# Designing a nanobody against the acylphosphatase of Gordonia sp.

Target, acylphosphatase: MSATQQRLTAWVHGHVQGVGFRWWTRSRALELGLVGYAANQADGRVLVVAEGPRADLDQLVDWLRNGNTPGQVTLVVDDFSVARRDLQGFHER
Starting nanobody, the first reference: QVQLQESGGGLVQAGGSLRLSCAASGSGLRINYADWDRQAPGKQRELVATISSSGETDYADSVKGRFTISRDNAKNTVYLQMNSLKPEDTAVYYCNALLRRGGEVLGNYWGQGTQVTVSS

This is the structural model for those sequences.
């Protein structure tokens, strides 16, 4: 099945909490037309979940790794899977 | 309010045909991508057919050659033409659509489902 939507799950490591990172991630995702969320994790990471066309998800991952993000990103661990197709908007969590 | 509404389900004998419809309602909406899924009692929901914004289609192996997904953008409606129906096709059929308004992606919406029952 050549699905038109995919799901990105990205774990963002670094100094990424309390620095506006989730807000700017939301802003970038909305510019790309993606739905999902960015969520602070208890261990200091930010979890980014996004769904949309693969090309747009690739741009988001590139921005998380190499873009002008707030704070300091040290590592992004990303995974792509079949979209669950149950997300609306893009939210900070 | 944004809603998806399925229709066209019912009881049909094996070998028969049904046409399902899924209409998006709300001002200024456009269907980007749409899917039909189905769920039989006691089974996991499965993706049956998908159609992209450009009209590209794909199908689960179990329905290829028998089912056709199509769309009418003027009516904001997606269809599933189901031919050569088998008892194994008995399920609740759900549509899902990624909706946009004025270039803004709103997200995925599911309909309530429509029952298809195929008798032997």
């Amino acid at each position: 099945m050549s699905a038109t939507q995919q799901r990105l799950t990205a774990w963002v490591h670094g100094h990424v909490q309390g620095v506006g990172f989730r807000w700017w991630t939301r802003s970038r995702a909305l510019e790309l037309g993606l739905v999902g969320y960015a969520a602070n994790q208890a261990d200091g990471r930010v979890l980014v979940v996004a769904e949309g066309p693969r090309a747009d998800l690739d741009q988001l991952v590139d921005w998380l790794r190499n873009g002008n993000t707030p704070g300091q990103v040290t590592l992004v661990v990303d995974d792509f899977s079949v979209a669950r197709r149950d997300l609306q908007g893009f939210h900070e969590r | 309010q944004v809603q998806l509404q399925e229709s066209g389900g019912g009881l049909v004998q094996a070998g028969g045909s049904l046409r399902l419809s899924c209409a998006a309602s709300g001002s200024g909406l456009r269907i980007n991508y749409a899917d039909w899924d189905r769920q039989a009692p006691g089974k996991q929901r499965e993706l049956v057919a998908t159609i992209s914004s450009s009209g590209e289609t794909d199908y689960a192996d179990s329905v290829k050659g028998r089912f056709t997904i199509s769309r009418d953008n003027a009516k904001n409606t997606v269809y599933l033409q189901m031919n050569s129906l088998k008892p194994e096709d008995t399920a609740v059929y759900y549509c899902n659509a990624l909706l946009r308004r004025g270039g803004e992606v709103l997200g995925n919406y599911w309909g309530q489902g429509t029952q298809v029952t195929v008798s032997s």

Every structure here is a computed prediction, and each design is judged by a score on its predicted interface, not by a measurement. Residue numbers simply count along each chain.

## N32K

What happens when Asn32, in the binder's CDR1, becomes lysine, exchanging a neutral side chain for a positively charged one? The mutant is superior by the score and becomes the reference. Yet neither Asn32 nor Lys32 holds a steady contact with the target. The only change is elsewhere: the binder's Asn108 gains a hydrogen bond to the target's Gln5. Nothing at position 32 itself explains the gain.

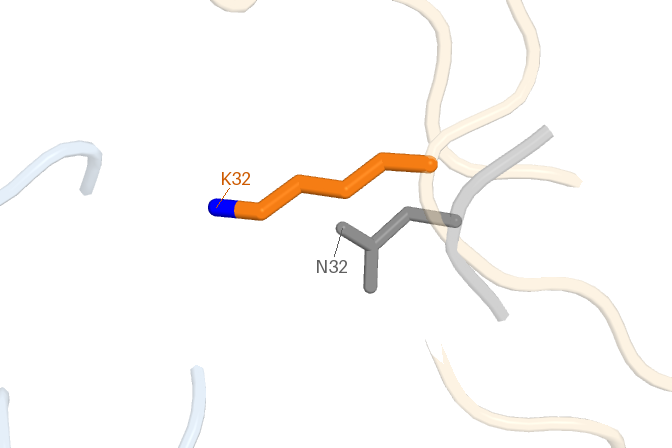
Close-up of N32K, with the old side chain gray and the new one orange; target residues are blue in these views, but none is close enough to be drawn here. In every panel, a dashed line is a polar contact in that particular model; the text counts only contacts that most of the models share.

## L106I

Leu106 sits in CDR3, where its backbone hydrogen-bonds to the backbone of the target's Gly89. Does it matter if isoleucine, a side chain of the same size but a different shape, takes its place? By the score, the mutant is inferior, so the reference stays. The bond to Gly89 survives. Around it, the binder's Tyr33 trades Thr4 for Pro53, Thr50 packs on Ala3 and Leu98 on Gln5, while Leu47 lets go of Met1 and Asp58 loses its hydrogen bond to the backbone of Ser2. Those losses near the start of the target chain may outweigh the gains, but the contacts don't settle it.

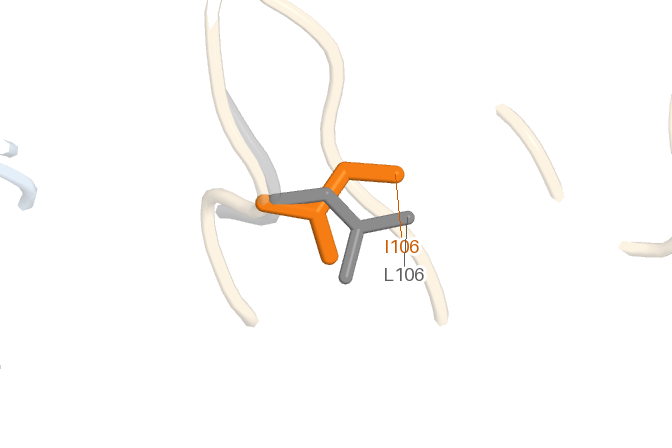
Close-up of L106I, with no target residue close enough to be drawn.

## Y109M

Tyr109, also in CDR3, lies against the target's Gln88. Can a flexible, greasy methionine do the same job? The mutant is far inferior by the score, and the reference holds. The model no longer gives a pose it can trust, so there are no new contacts to read. A plausible reason is the loss of the aromatic ring, which offers a broad surface to Gln88.

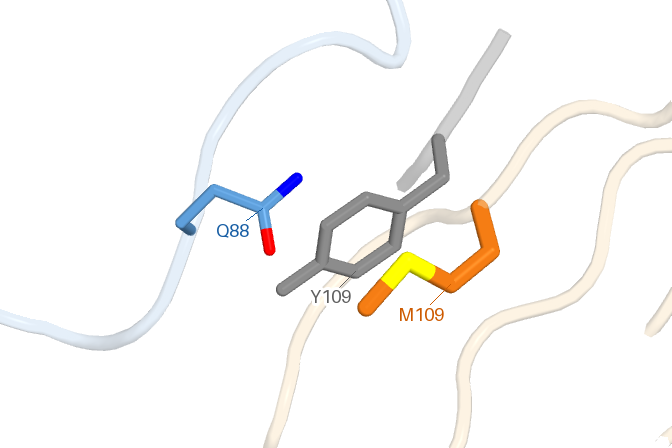
Close-up of Y109M beside the target's Gln88.

## L29I/G55S/L98W

Now three mutations arrive together: L29I in CDR1, G55S in CDR2 and L98W in CDR3. What does the set do? It is superior to the reference by the score, and all three are carried forward.

Positions 29 and 55 have no steady target contact before or after. Position 98 does change: leucine only grazes the target's Gln5, whereas tryptophan packs against Gly33 and Val35. Elsewhere, the binder's Tyr33 adds Pro53 and Val105 adds Leu30. The larger aromatic side chain probably helps by covering more nonpolar surface, but the trial cannot separate its share from the other two.

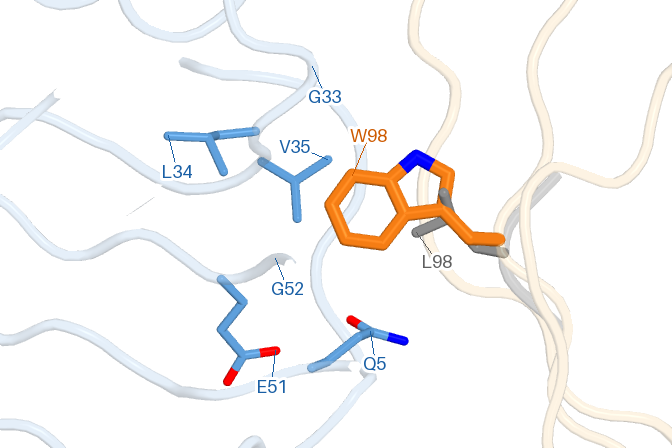
Close-up of L98W with the target's Gln5, Gly33, Leu34, Val35, Glu51 and Gly52.

## Y33A/D35H/Y59K

Another triple: in CDR1, Tyr33 becomes alanine and Asp35 becomes histidine, while in CDR2 Tyr59 becomes lysine. How much can the interface absorb? Not this much: the variant is far inferior by the score, and the reference is unchanged.

In the reference, Tyr33 packs on the target's Thr4, Gln5 and Pro53, Asp35 forms a salt bridge with Arg85, and Tyr59 makes slight contact with Met1. With all three replaced, no reliable pose emerges. Histidine cannot supply the negative charge that Arg85 pairs with, which may contribute, but the blame cannot be divided among the three.

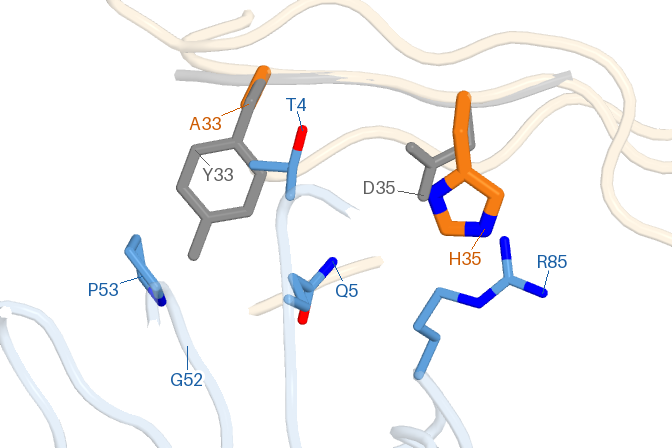
Close-up of Y33A and D35H, laid onto the earlier design's pose, with the target's Thr4, Gln5, Gly52, Pro53 and Arg85.

## Y33P

Take position 33 alone, then: what if the tyrosine becomes proline? The score puts this mutant below the reference, which stays in place. Proline merely brushes Thr4 and Gln5 on the target and no longer reaches Pro53. Two neighbors suffer as well, with the binder's Thr50 losing its hydrogen bond to Thr4 and Val105 its packing on Leu30. The likely reason is size, since proline is too small to fill the space of a tyrosine.

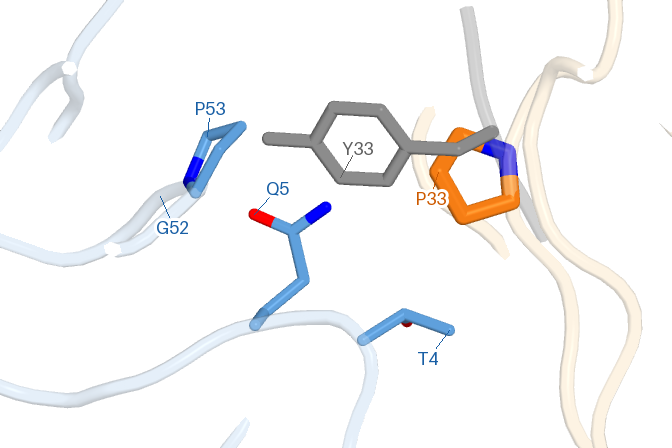
Close-up of Y33P with the target's Thr4, Gln5, Gly52 and Pro53.

## N108F

Asn108 in CDR3 is busy. It hydrogen-bonds to the target's Gln5, packs on Arg85, and uses its backbone to bond with the backbone of Leu87 and with Gln88. Would a large aromatic phenylalanine serve better? It is far inferior by the score, and the reference remains. The model offers no dependable pose for it. One probable factor is that phenylalanine's side chain cannot hydrogen-bond as asparagine's can.

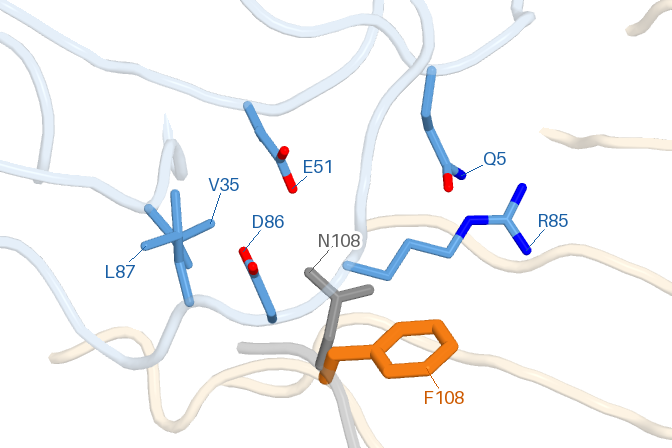
Close-up of N108F with the target's Gln5, Val35, Glu51, Arg85, Asp86 and Leu87.

## Y109G

Back to Tyr109 and its packing on the target's Gln88. What if the side chain is removed altogether, leaving glycine? Again the result is far inferior by the score, and the reference does not move. No trustworthy pose comes out. Glycine has no side chain to lay against Gln88, which is probably part of the problem.

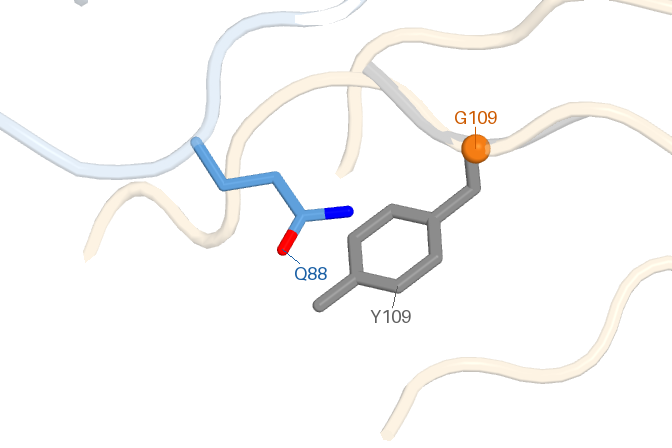
Close-up of Y109G, laid onto the earlier design's pose, with the target's Gln88.

## S52T

Can one extra methyl group matter? Ser52, in CDR2, touches the target's Thr4 only lightly, and threonine is the near neighbor that adds that group. By the score the mutant is superior, and it becomes the reference. Thr52 touches Thr4 just as lightly as serine did. Farther off, the binder's Asn108 gains a side-chain hydrogen bond to the backbone of Leu87, while Asn96 gives up its packing on Arg85. With one contact gained and one lost, the cause stays open.

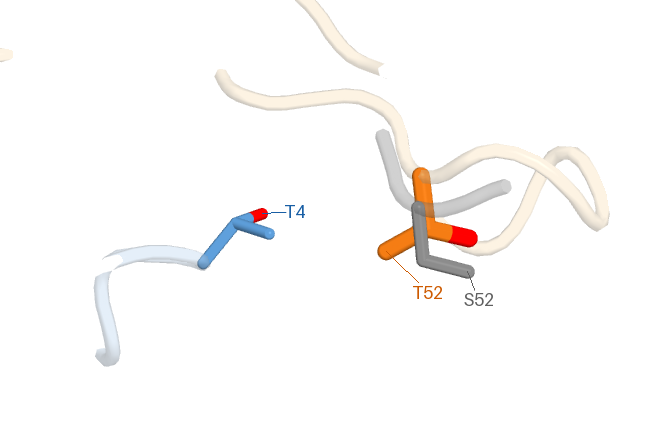
Close-up of S52T with the target's Thr4.

## W98F

Position 98 now holds tryptophan, packed on the target's Gly33 and Val35. Is all that bulk needed, or will phenylalanine do? Phenylalanine is superior by the score and joins the reference. It keeps the packing on Val35 and drops Gly33. Perhaps a smaller aromatic ring is enough to cover the nonpolar valine.

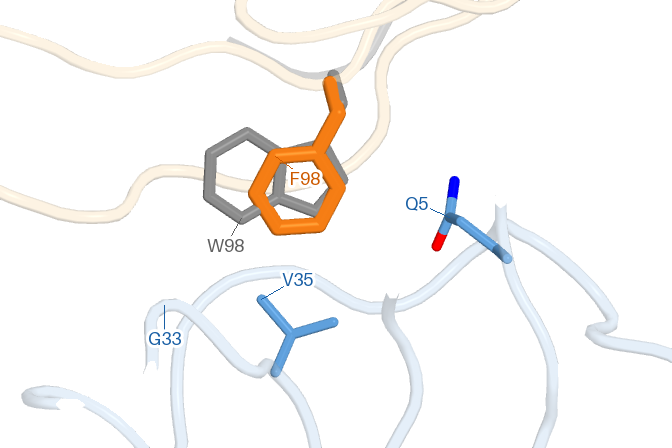
Close-up of W98F with the target's Gln5, Gly33 and Val35.

## D58M

Asp58, in CDR2, packs on the target's Met1 and hydrogen-bonds to the backbone of Ser2. Would methionine, greasy like Met1 itself, be a better partner? The mutant turns out far inferior by the score, so the reference stands. Met58 packs on both Met1 and Ser2, so there is no shortage of contact. What disappears is the hydrogen bond, which methionine's nonpolar side chain is poorly suited to replace, and that may be the cost.

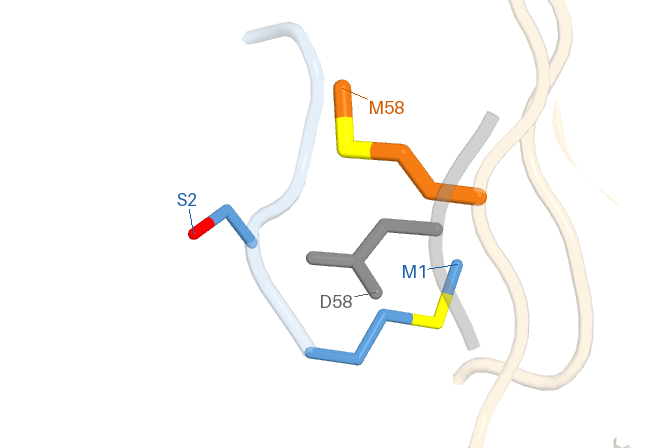
Close-up of D58M with the target's Met1 and Ser2.

## Y59W

Next door in CDR2, Tyr59 makes only slight contact with the target's Met1. Does a bigger ring, tryptophan, get more out of the position? No: it is inferior by the score, and the reference is kept. Trp59 touches Met1 as faintly as tyrosine did, and the one new contact is the binder's Asn108 packing on Asp86. The contacts give no reason for the drop.

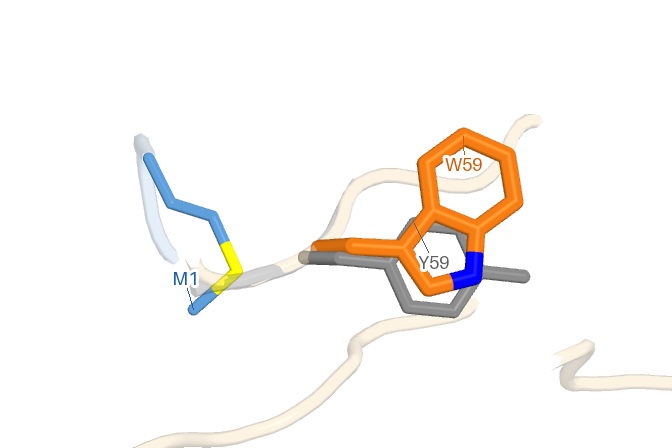
Close-up of Y59W with the target's Met1.

## F98D

What if the ring at position 98 gives way to a small, negatively charged aspartate? The mutant is far inferior by the score, and the reference is untouched. Asp98 has no steady contact with the target, so the packing on Val35 is gone, and the binder's Val105 also leaves Leu30. Arg100 does gain a hydrogen bond to the backbone of Gly33, evidently not enough to compensate. A charged side chain is a poor match for nonpolar valine, which likely explains much of the fall.

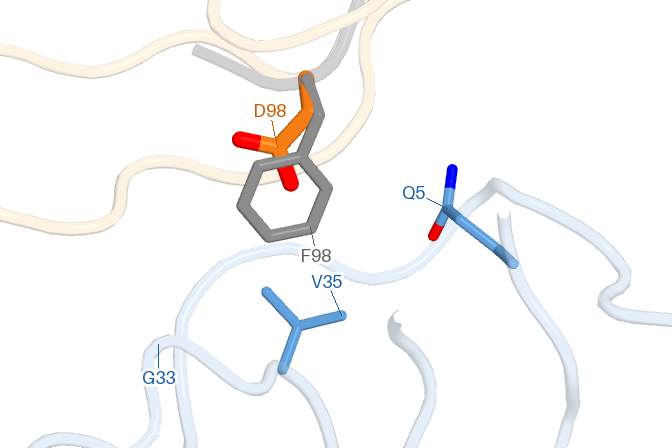
Close-up of F98D with the target's Gln5, Gly33 and Val35.

## Y33M

Proline was small; methionine is long. Can it stand in for Tyr33? By the score it is far inferior, and the reference stays. The surprise is that Met33 packs on the same target residues as tyrosine: Thr4, Gln5 and Pro53. The binder's Lys32 even gains a salt bridge with Asp56 and a hydrogen bond to the backbone of Gly33. Against that, Thr50 loses its hydrogen bond to Thr4, and Leu47 shifts from Ala3 to Thr4. Methionine lacks tyrosine's aromatic ring, a possible reason, though the contacts alone would not predict so large a drop.

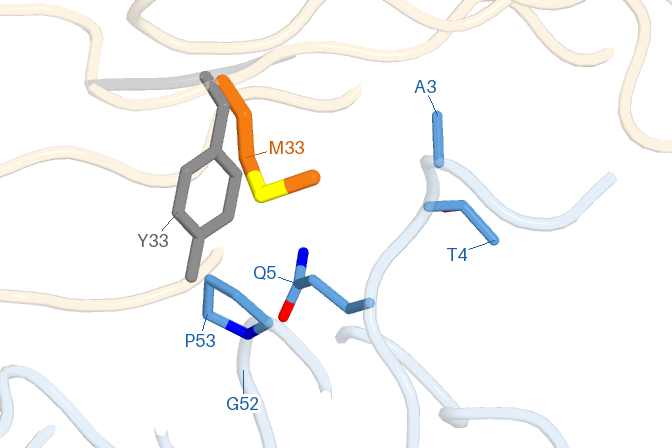
Close-up of Y33M with the target's Ala3, Thr4, Gln5, Gly52 and Pro53.

## Y109L

One more question for position 109: does leucine, compact and nonpolar, keep hold of the target's Gln88? It is inferior by the score, and the reference survives. Leu109 scarcely meets Gln88. The binder's Asn108 picks up packing on Asp86, while Val105 loses Leu30. As with methionine and glycine, the missing aromatic surface is a reasonable suspect.

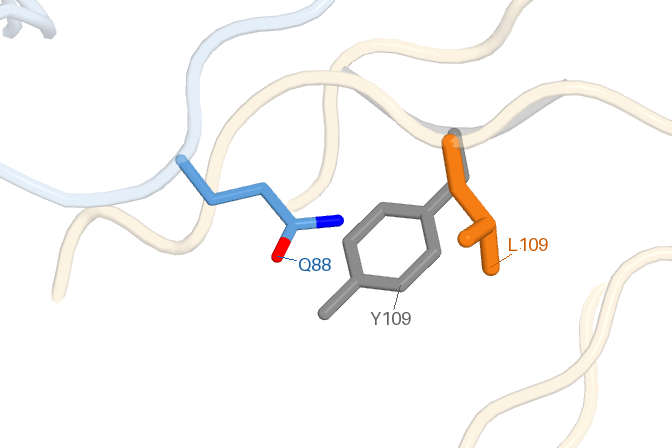
Close-up of Y109L with the target's Gln88.

## N108F, on the current reference

The reference has changed since phenylalanine was first tried at 108. Does the newer background rescue it? The mutant is still far inferior by the score, and the reference stays.

This time the pose can be read. Phe108 packs on the target's Gln5, Val35, Arg85 and Asp86, and its backbone keeps the bonds to Leu87 and Gln88. Gone are the side-chain hydrogen bond to the backbone of Leu87 and the bond to Gln5. Elsewhere, Ala60 gains Met1, Tyr33 loses Thr4, and Asp58 loses its bond to the backbone of Ser2. More packing apparently does not repay the lost hydrogen bonds.

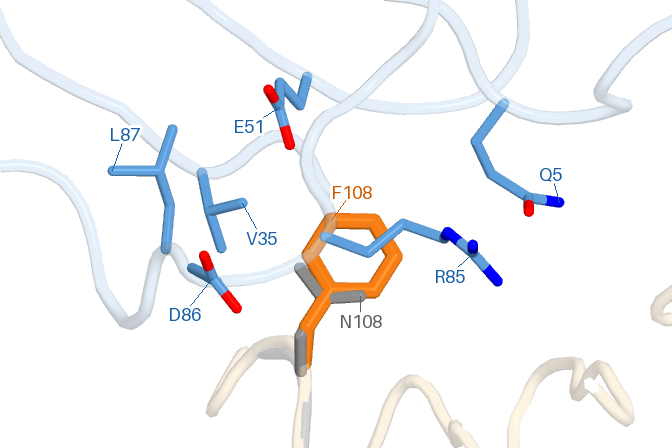
Close-up of N108F with the target's Gln5, Val35, Glu51, Arg85, Asp86 and Leu87.

## The final design

The best design is the reference set by W98F. It differs from the start by L29I, N32K, S52T, G55S and L98F, and is far superior to it by the score.

Final nanobody: QVQLQESGGGLVQAGGSLRLSCAASGSGIRIKYADWDRQAPGKQRELVATITSSSETDYADSVKGRFTISRDNAKNTVYLQMNSLKPEDTAVYYCNAFLRRGGEVLGNYWGQGTQVTVSS

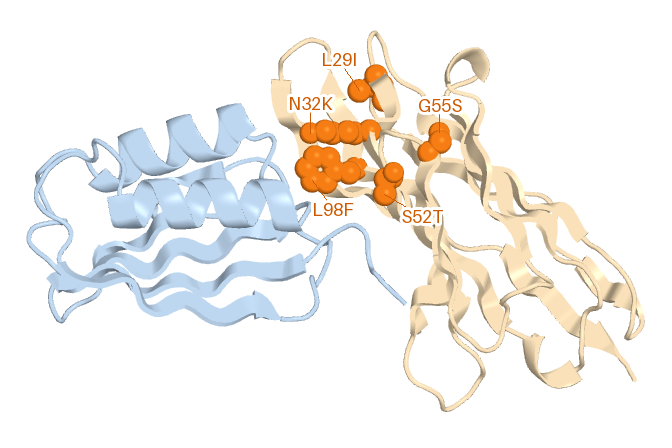
The whole final complex, target pale blue and binder pale orange, with the side chains that differ from the start as orange spheres.

## What this target wants from a binder

The predictions favor an aromatic residue at binder position 109, against the target's Gln88; methionine, glycine and leucine all fall short. They favor tyrosine at 33, near Thr4, Gln5 and Pro53, where proline and methionine each lose ground alone.

At 98, facing Val35, they favor a nonpolar ring. Phenylalanine outscores tryptophan and aspartate fares badly, while the step up from leucine came in company.

Polar side chains suit 108 and 58. Asparagine at 108 serves Gln5 and Leu87, and aspartate at 58 serves Ser2; greasy replacements pack well yet score far lower. Leucine is preferred to isoleucine at 106, and tyrosine to tryptophan at 59, for reasons the contacts leave unclear.

Arg85 is met by negative charge from Asp35 and Asp37. Keeping both looks prudent, though Asp35 was changed only within a group and Asp37 never. The gains from N32K and S52T come without new contacts of their own, and those of L29I and G55S cannot be separated from L98W.

What to avoid, then, is trading a hydrogen bond for grease, placing charge against Val35, or shrinking the aromatic residues at 33 and 109.